Recognition of a bacterial DUF3168 protein by a helical minibinder

The starting design was a 72-residue, three-helix minibinder that laid its first two helices against the strands and loops of a bacterial DUF3168 domain-containing protein. All structures and binding effects described here were predicted by computation, not measured in a laboratory.

Target sequence: MNITKETMAQRQDYIKKMELKKQARLKAGLLSDKYPSVSGIVLQMTYYHNSENPLLMERTVNVFPSSYAYFLMECMIKTCEEGGFDLSRIIAKTIKQKKKVVRGEMACKGKIDNTARDHASIIYKINVKYGRRVK

Starting design: MTERELRDLMEEILSFFLELMEDDDREQTIRDARRNARLFERYIRRNVDPEDRAELLEEVRREERLVLEEAQ

The two are predicted to dock like this:
Amino acid sequence: MNITKETMAQRQDYIKKMELKKQARLKAGLLSDKYPSVSGIVLQMTYYHNSENPLLMERTVNVFPSSYAYFLMECMIKTCEEGGFDLSRIIAKTIKQKKKVVRGEMACKGKIDNTARDHASIIYKINVKYGRRVK
Amino acid sequence: MTERELRDLMEEILSFFLELMEDDDREQTIRDARRNARLFERYIRRNVDPEDRAELLEEVRREERLVLEEAQ
Repeated sequence: MNITKETMAQRQDYIKKMELKKQARLKAGLLSDKYPSVSGIVLQMTYYHNSENPLLMERTVNVFPSSYAYFLMECMIKTCEEGGFDLSRIIAKTIKQKKKVVRGEMACKGKIDNTARDHASIIYKINVKYGRRVK
Repeated sequence: MTERELRDLMEEILSFFLELMEDDDREQTIRDARRNARLFERYIRRNVDPEDRAELLEEVRREERLVLEEAQ
């Protein structure tokens, strides 16, 4: 079956994005390697639209020792460019401080139509479980 | 929010869950999709005129089914 030039370009762009994500995950490495004292992380996120529309979407991410230590959460808005919610710094700080639970909120870092406007945010709760201490 | 805007948002969220199914945590994505469907149903019951609800509620349930079927 032949596909239109635009459809093929859309599929090629999707494949490229997935490969970049895969490489970023591999580069981040495993949770067990980066944070040996951590036996698990649970990320609970409530997504909402910032434009007076409080419609919510909830998502949970479970990070096991064998999971990648990859904490860039994707934006759900299709027209958002270079978007997402990078929890890496907050997670690193939480573990350094040996905290079990932290909460916060974060706006999407991306742009719509080359404009950095408020289009999406998350309210997050991060639970960190610590394992057996290793000398 | 208009009905068209709501339908567009529902489609974006469906697409997002289908992309998440390509990650290894399929069981959690299924749980999230079910929870999300309940949130949309609640929103529709609160914010959409009664005569317009039935079609939108069925659309939410259809989209939930699509995510669940993709998990197979």

From the first helix, Ile13, Phe16 and Phe17 gathered around the target's Met57. Along the second, Gln28, Asp32 and Arg35 made polar contacts with a target strand, while Phe40 and Tyr43 met the target's Leu55. Each trial altered the best design so far, called the parent, and its changes were carried forward only where stated.

Trial 1. E11R/M21P replaced a first-helix glutamate and a loop methionine, neither in steady contact with the target. The modelled interface improved, and this design became the parent. Pro21 rested against the target's Arg25, and the binder's Tyr43 and Asn47 gained hydrogen bonds to target Asn53, although two polar contacts from the binder's loop disappeared. Proline may have stiffened that loop, but neither change was tested alone.

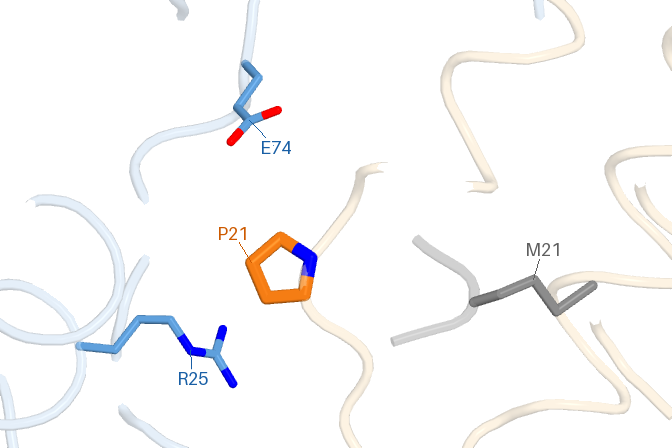
M21P near target Arg25 and Glu74, with the old binder laid onto the new pose, the old side chain gray, the new one orange and target residues blue. In every panel, a dashed line is a polar contact in that particular model; the text goes by what most predictions agree on, which may be fewer bonds.

Trial 2. Q28E put a charge on a second-helix residue that touched the target's Thr60 and hydrogen-bonded to its Asn62. The variant came out far behind in the prediction. Glu28 kept both contacts, though the distant grip on target Asn53 loosened. The local contacts did not explain the loss; another acid near the binder's Asp25 and Asp32 may have been unfavorable.

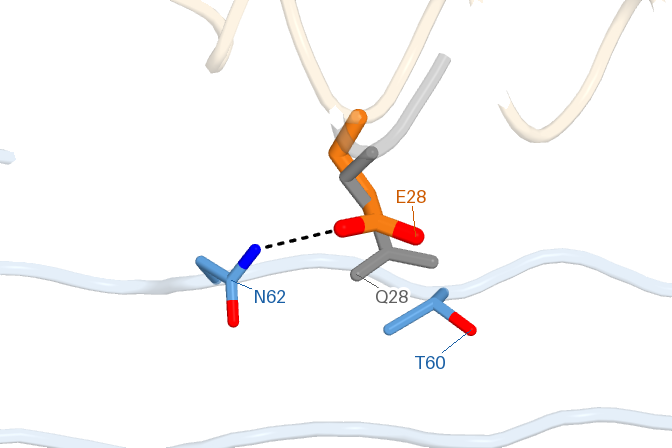
Q28E beside target Thr60 and Asn62.

Trial 3. R35D/N36Y changed two partners of the target's Glu58: Arg35 formed a salt bridge with it, and Asn36 bonded to its backbone while also touching target Met57. The predicted effect was strongly negative, and the binder could no longer be placed reliably. Aspartate would be expected to repel the glutamate, and tyrosine may have been too bulky so close to the strand.

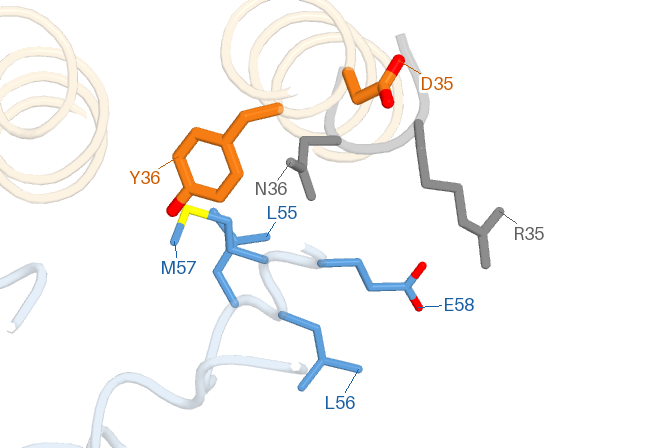
R35D/N36Y with target Leu55, Leu56, Met57 and Glu58.

Trial 4. L9F/R35P enlarged a leucine lying against the target's His49 and Leu55 and removed the arginine paired with its Glu58. The modelled interface deteriorated sharply. The binder shifted, Phe9 kept only the histidine contact, Pro35 had no steady partner, and two hydrogen bonds to target Asn62 vanished. Besides forfeiting the salt bridge, proline probably distorted the second helix.

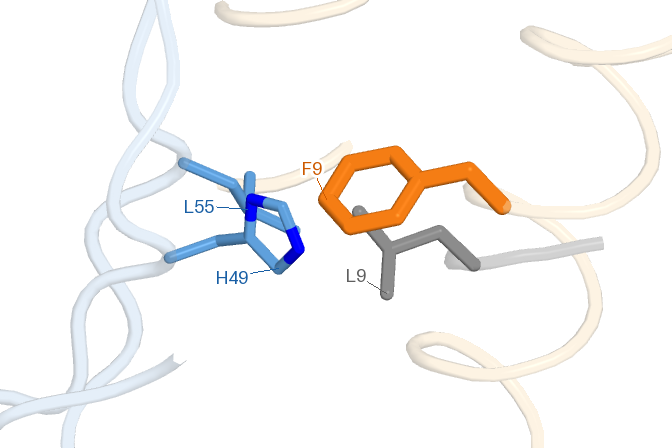
L9F beside target His49 and Leu55.

Trial 5. E19K reversed the charge of a first-helix residue that leaned on the target's Tyr14. This was predicted to diminish binding. Lys19 only grazed the ring, and new contacts from the binder's loop to target Arg25 and Ser67 did not compensate. A positive charge may have been ill suited to a site near the target's Lys78.

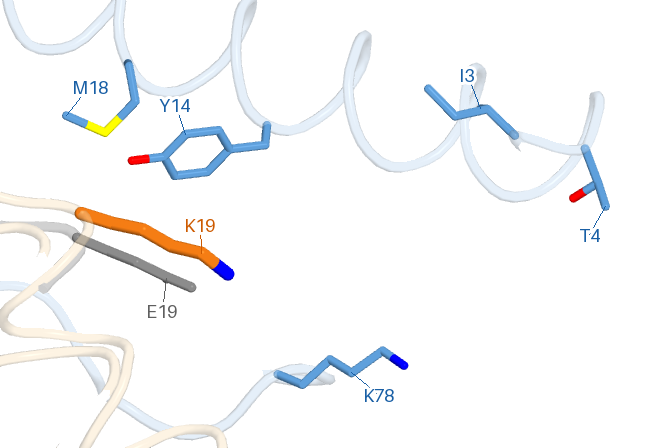
E19K among target residues including Tyr14, Met18 and Lys78.

Trial 6. L9K/D32G replaced the leucine touching target His49 and Leu55, along with an aspartate that lay against target Arg59 and bonded to the backbone of Thr60. The design fell far behind in the prediction. Lys9 kept both neighbors, now hydrogen-bonding to the histidine, but Gly32 lost hold of the strand. Glycine may also have loosened the helix, and lysine brought charge into a largely hydrophobic patch.

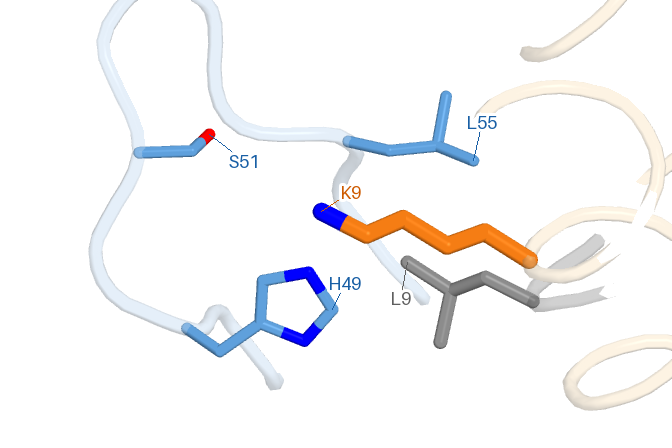
L9K with target His49, Ser51 and Leu55.

Trial 7. E70W placed a large aromatic at a third-helix position with no steady target contact. Predicted binding was essentially unchanged, and the parent stayed. Trp70 reached the target's Met1, and the first helix gained hydrogen bonds to target Lys78 and Lys21. These peripheral additions apparently counted for little.

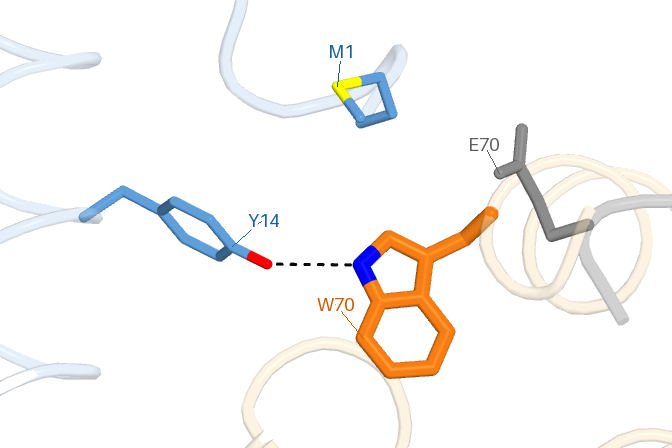
E70W near target Met1 and Tyr14.

Trial 8. M10V/I13V/Y43L shrank three residues around the target's Leu55. Met10 had brushed it, Ile13 had touched it and target Met57, and Tyr43 had covered it while bonding to the backbone of target Asn53. The design came out about level in the prediction and was not kept. In a shifted pose, Val10 had no steady partner, Val13 met target Leu55 and Met76, and Leu43 met target Pro54. The binder's Phe16 and Phe17 reached target Tyr47, perhaps offsetting the lost bonds to Asn53.

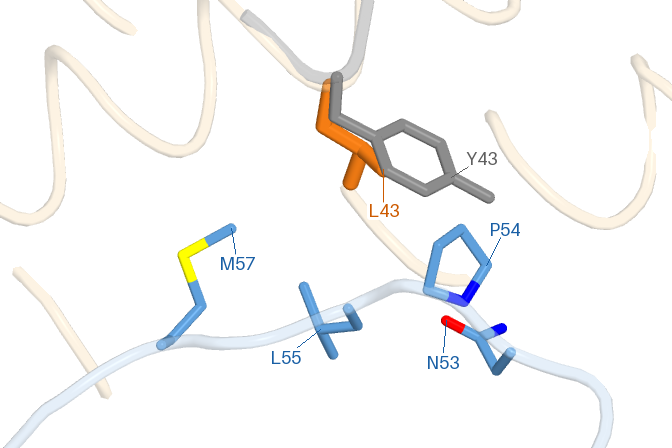
Y43L with target Asn53, Pro54, Leu55 and Met57.

Trial 9. Y43L alone removed the ring that spanned the target's Asn53 and Leu55. The predicted effect was negative. Leu43 scarcely reached Leu55, and both its position and the binder's Asn47 lost their hydrogen bonds to Asn53. Tyrosine's length and hydroxyl seemed to secure this loop, suggesting that the valines in trial 8 had compensated through the altered pose.

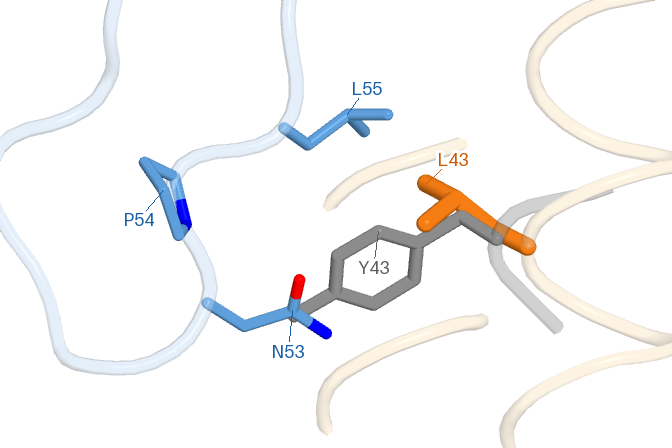
Y43L beside target Asn53, Pro54 and Leu55.

Trial 10. E12R/F16L/Q28E altered a glutamate touching target Lys78, a phenylalanine nestled among target Met57, Arg59, Glu74 and Met76, and the glutamine bonded to target Asn62. Together they were predicted to diminish binding greatly. Arg12 gained a salt bridge to Glu74 and a backbone hydrogen bond to target Cys75, but Leu16 no longer reached Arg59 and Glu28 lost its hydrogen bond. Since Q28E had been very costly alone, the effects of the other two changes remained uncertain.

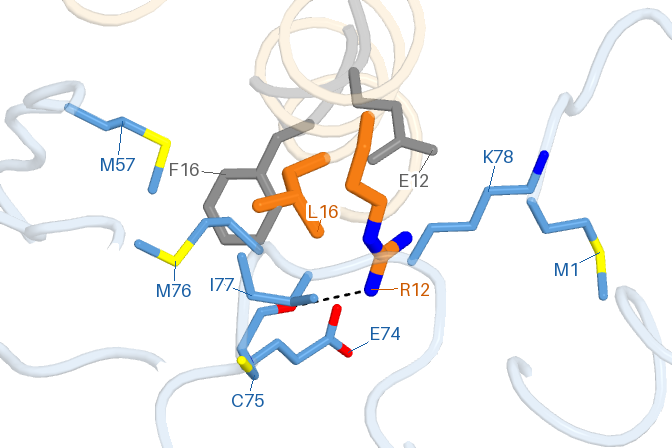
E12R/F16L with target residues including Met57, Glu74, Cys75, Met76 and Lys78.

Trial 11. D25N/Q28W/R35P changed both residues that hydrogen-bonded to the target's Asn62, plus the arginine paired with its Glu58. The variant came out far behind in the prediction, with no dependable pose from which to read contacts. A bulky tryptophan against the strand and a proline within the helix were both plausible causes.

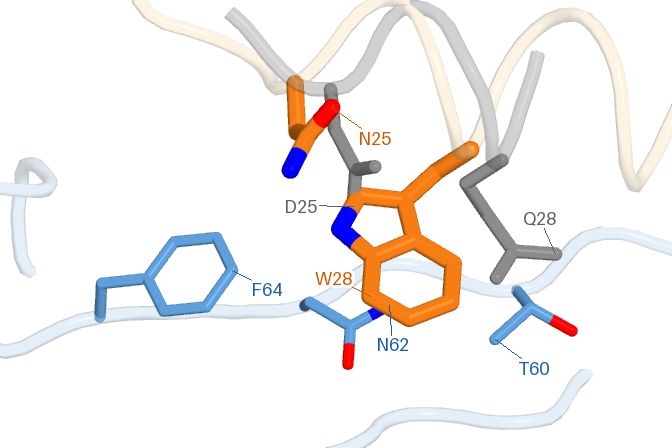
D25N/Q28W near target Thr60, Asn62 and Phe64.

Trial 12. F40L exchanged a second-helix ring resting on the target's Leu55 for a smaller aliphatic side chain. The change was predicted to boost binding and was carried into the parent. Leu40 preserved the contact, and the binder's Leu6 now joined it. The smaller residue may have let the two helices close more snugly around the target leucine.

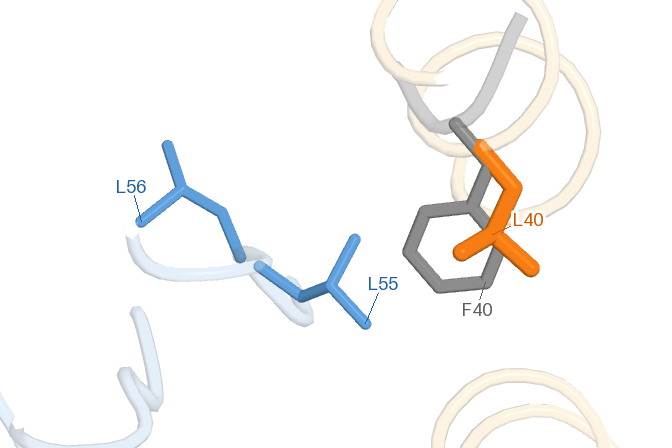
F40L beside target Leu55 and Leu56.

Trial 13. L6V/E19D/P21E shortened the leucine touching target Leu55 and the glutamate now salt-bridged to target Lys78, and replaced the proline against target Arg25. The modelled interface deteriorated. Val6 lost contact, Asp19 traded the salt bridge for a hydrogen bond to target Tyr14, and Glu21 stayed against Arg25. Shorter reach or a more flexible loop could have been responsible.

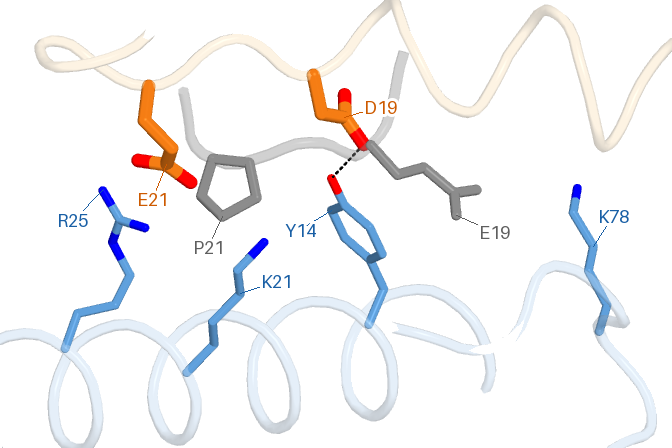
E19D/P21E with target Tyr14, Lys21, Arg25 and Lys78.

Trial 14. R31N/L39I/Y43W ran along the second helix, where Arg31 grazed target Asn62, Leu39 lay on target Glu58, and Tyr43 held target Asn53 and Leu55. This design trailed the parent in the prediction. Asn31 had no steady partner, Ile39 kept Glu58 and Trp43 kept Leu55, but the hydrogen bonds to Asn53 disappeared. As in trial 9, losing the tyrosine hydroxyl may have contributed.

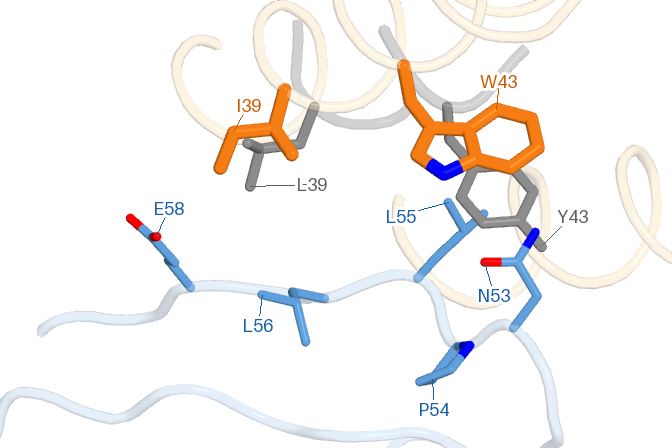
L39I/Y43W with target residues including Asn53, Leu55 and Glu58.

Trial 15. L18A/D49P changed a first-helix leucine and a loop aspartate, neither steadily touching the target. The predicted effect was negative. The new residues made no lasting contacts either, yet the binder's Leu6, Leu9 and Pro21 parted from target Leu55, His49 and Arg25, respectively. The cause was presumably indirect, perhaps a change in how the helices sat together.

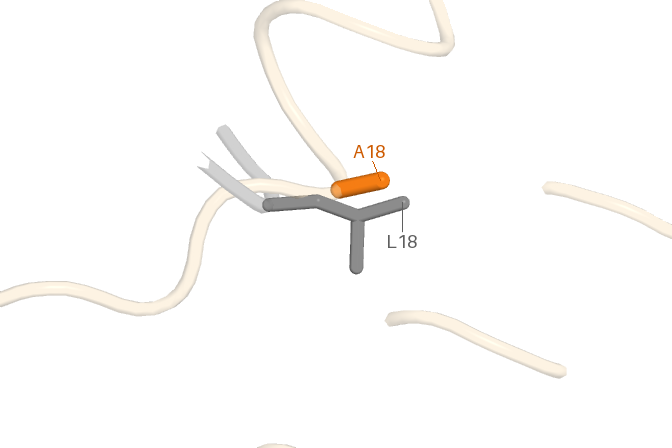
L18A, with no target residue close enough to be drawn.

Trial 16. L18A/L66A/A71V combined the same first-helix change with two in the third helix, all at positions lacking steady target contacts. The design came out ahead in the prediction and became the parent. None of the new residues engaged the target, and the binder's Tyr43 lost one of its hydrogen bonds to target Asn53, keeping the one to the backbone. The contacts did not explain the gain, which may have arisen within the binder's own fold.

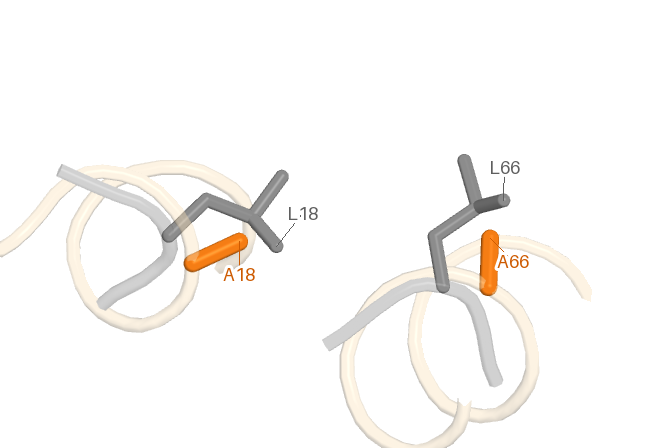
L18A/L66A, with no target residue near enough to appear.

Trial 17. L9F/F17S/L20M replaced the leucine at target His49 and Leu55, a phenylalanine covering target Met57 and Arg59, and a loop leucine also against Arg59. The modelled interface deteriorated. Phe9 retained both partners, but Ser17 hardly reached Met57, Met20 had no steady contact, and the binder's Glu19 drew close to the like-charged target Glu74. Reduced hydrophobic cover over the strand was a likely cause.

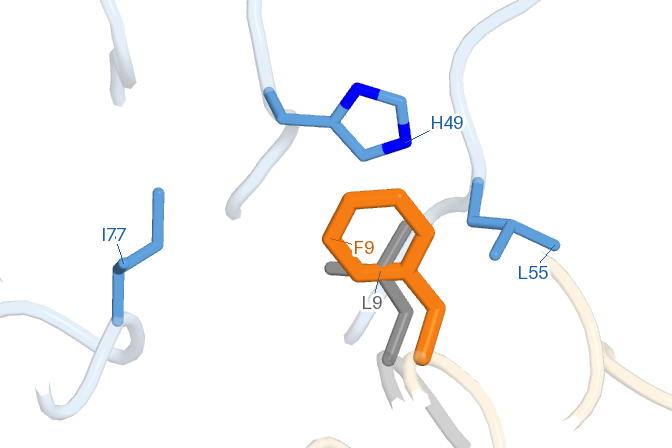
L9F with target His49, Leu55 and Ile77.

Trial 18. L9S/F16M changed that same leucine at target His49 and Leu55, together with the ring seated among target Met57, Arg59, Glu74 and Met76. The pair was predicted to diminish binding. Ser9 only skimmed its neighbors, and Met16 retained Met57 alone. Serine was probably too small and polar, and a flexible methionine a poor substitute for a broad ring.

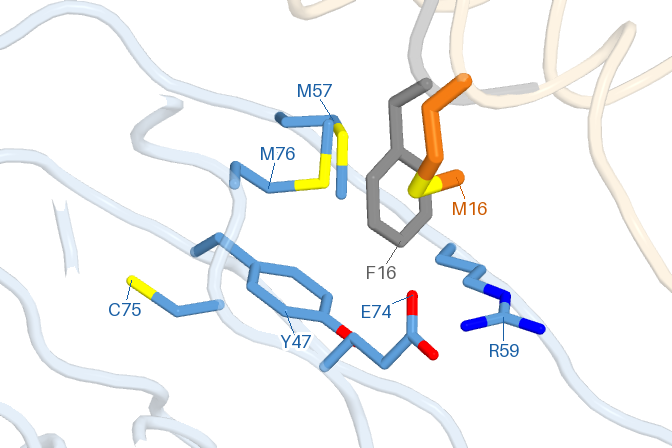
F16M among target residues including Met57, Arg59, Glu74 and Met76.

Trial 19. L39N put a polar amide in place of the leucine lying against the target's Glu58. The predicted effect was strongly negative. Asn39 gave up that contact for a hydrogen bond to the backbone of target Leu56. Leucine may have sheltered the binder's neighboring polar bonds to Glu58 from water, a role that one new hydrogen bond could not fill.

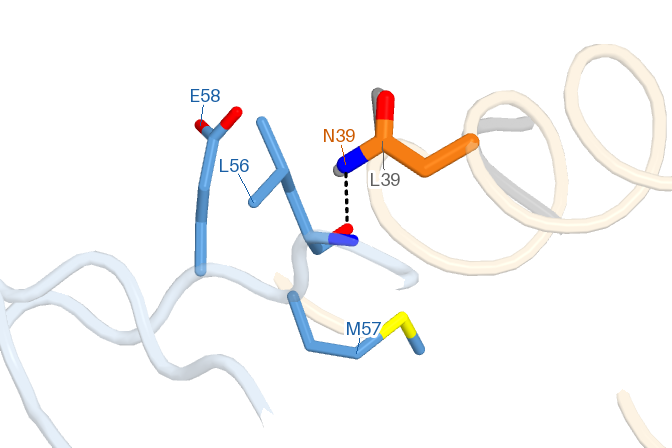
L39N beside target Leu56, Met57 and Glu58.

The best design overall came from trial 16 and carried E11R/L18A/M21P/F40L/L66A/A71V. It came out far ahead of the start in the prediction, with a confidently modelled interface.

Final design: MTERELRDLMREILSFFAELPEDDDREQTIRDARRNARLLERYIRRNVDPEDRAELLEEVRREERAVLEEVQ

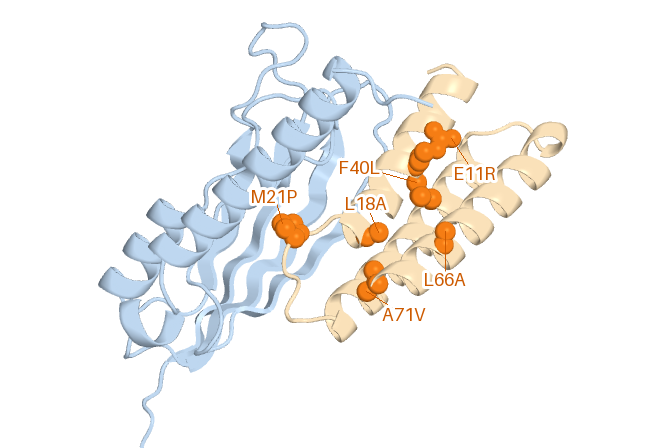
The whole final complex, with the target pale blue, the binder pale orange and side chains that differ from the start as orange spheres.

The predictions favored hydrophobic cover for the target's Leu55 and Met57. Binder leucines at 6, 9 and 40 surrounded Leu55, with leucine preferred over phenylalanine at 40, and Ile13 bridged the two target residues. The broad rings of Phe16 and Phe17 covered Met57 and Arg59, and designs that replaced either fell behind, though always with other changes present.

Beside this core, the predictions favored a row of matched polar groups: binder Asp25 and Gln28 at target Asn62, Asp32 at the backbone of target Thr60, and Arg35 and Asn36 at target Glu58, flanked by the nonpolar Leu39. The binder's Tyr43 and Asn47 held target Asn53, while its Glu12, Ser15 and Glu19 met target Lys78. Single changes argued against glutamate at 28, lysine at 19, asparagine at 39 and leucine at 43. Combined changes also cautioned against proline, glycine or bulky aromatics within the polar row.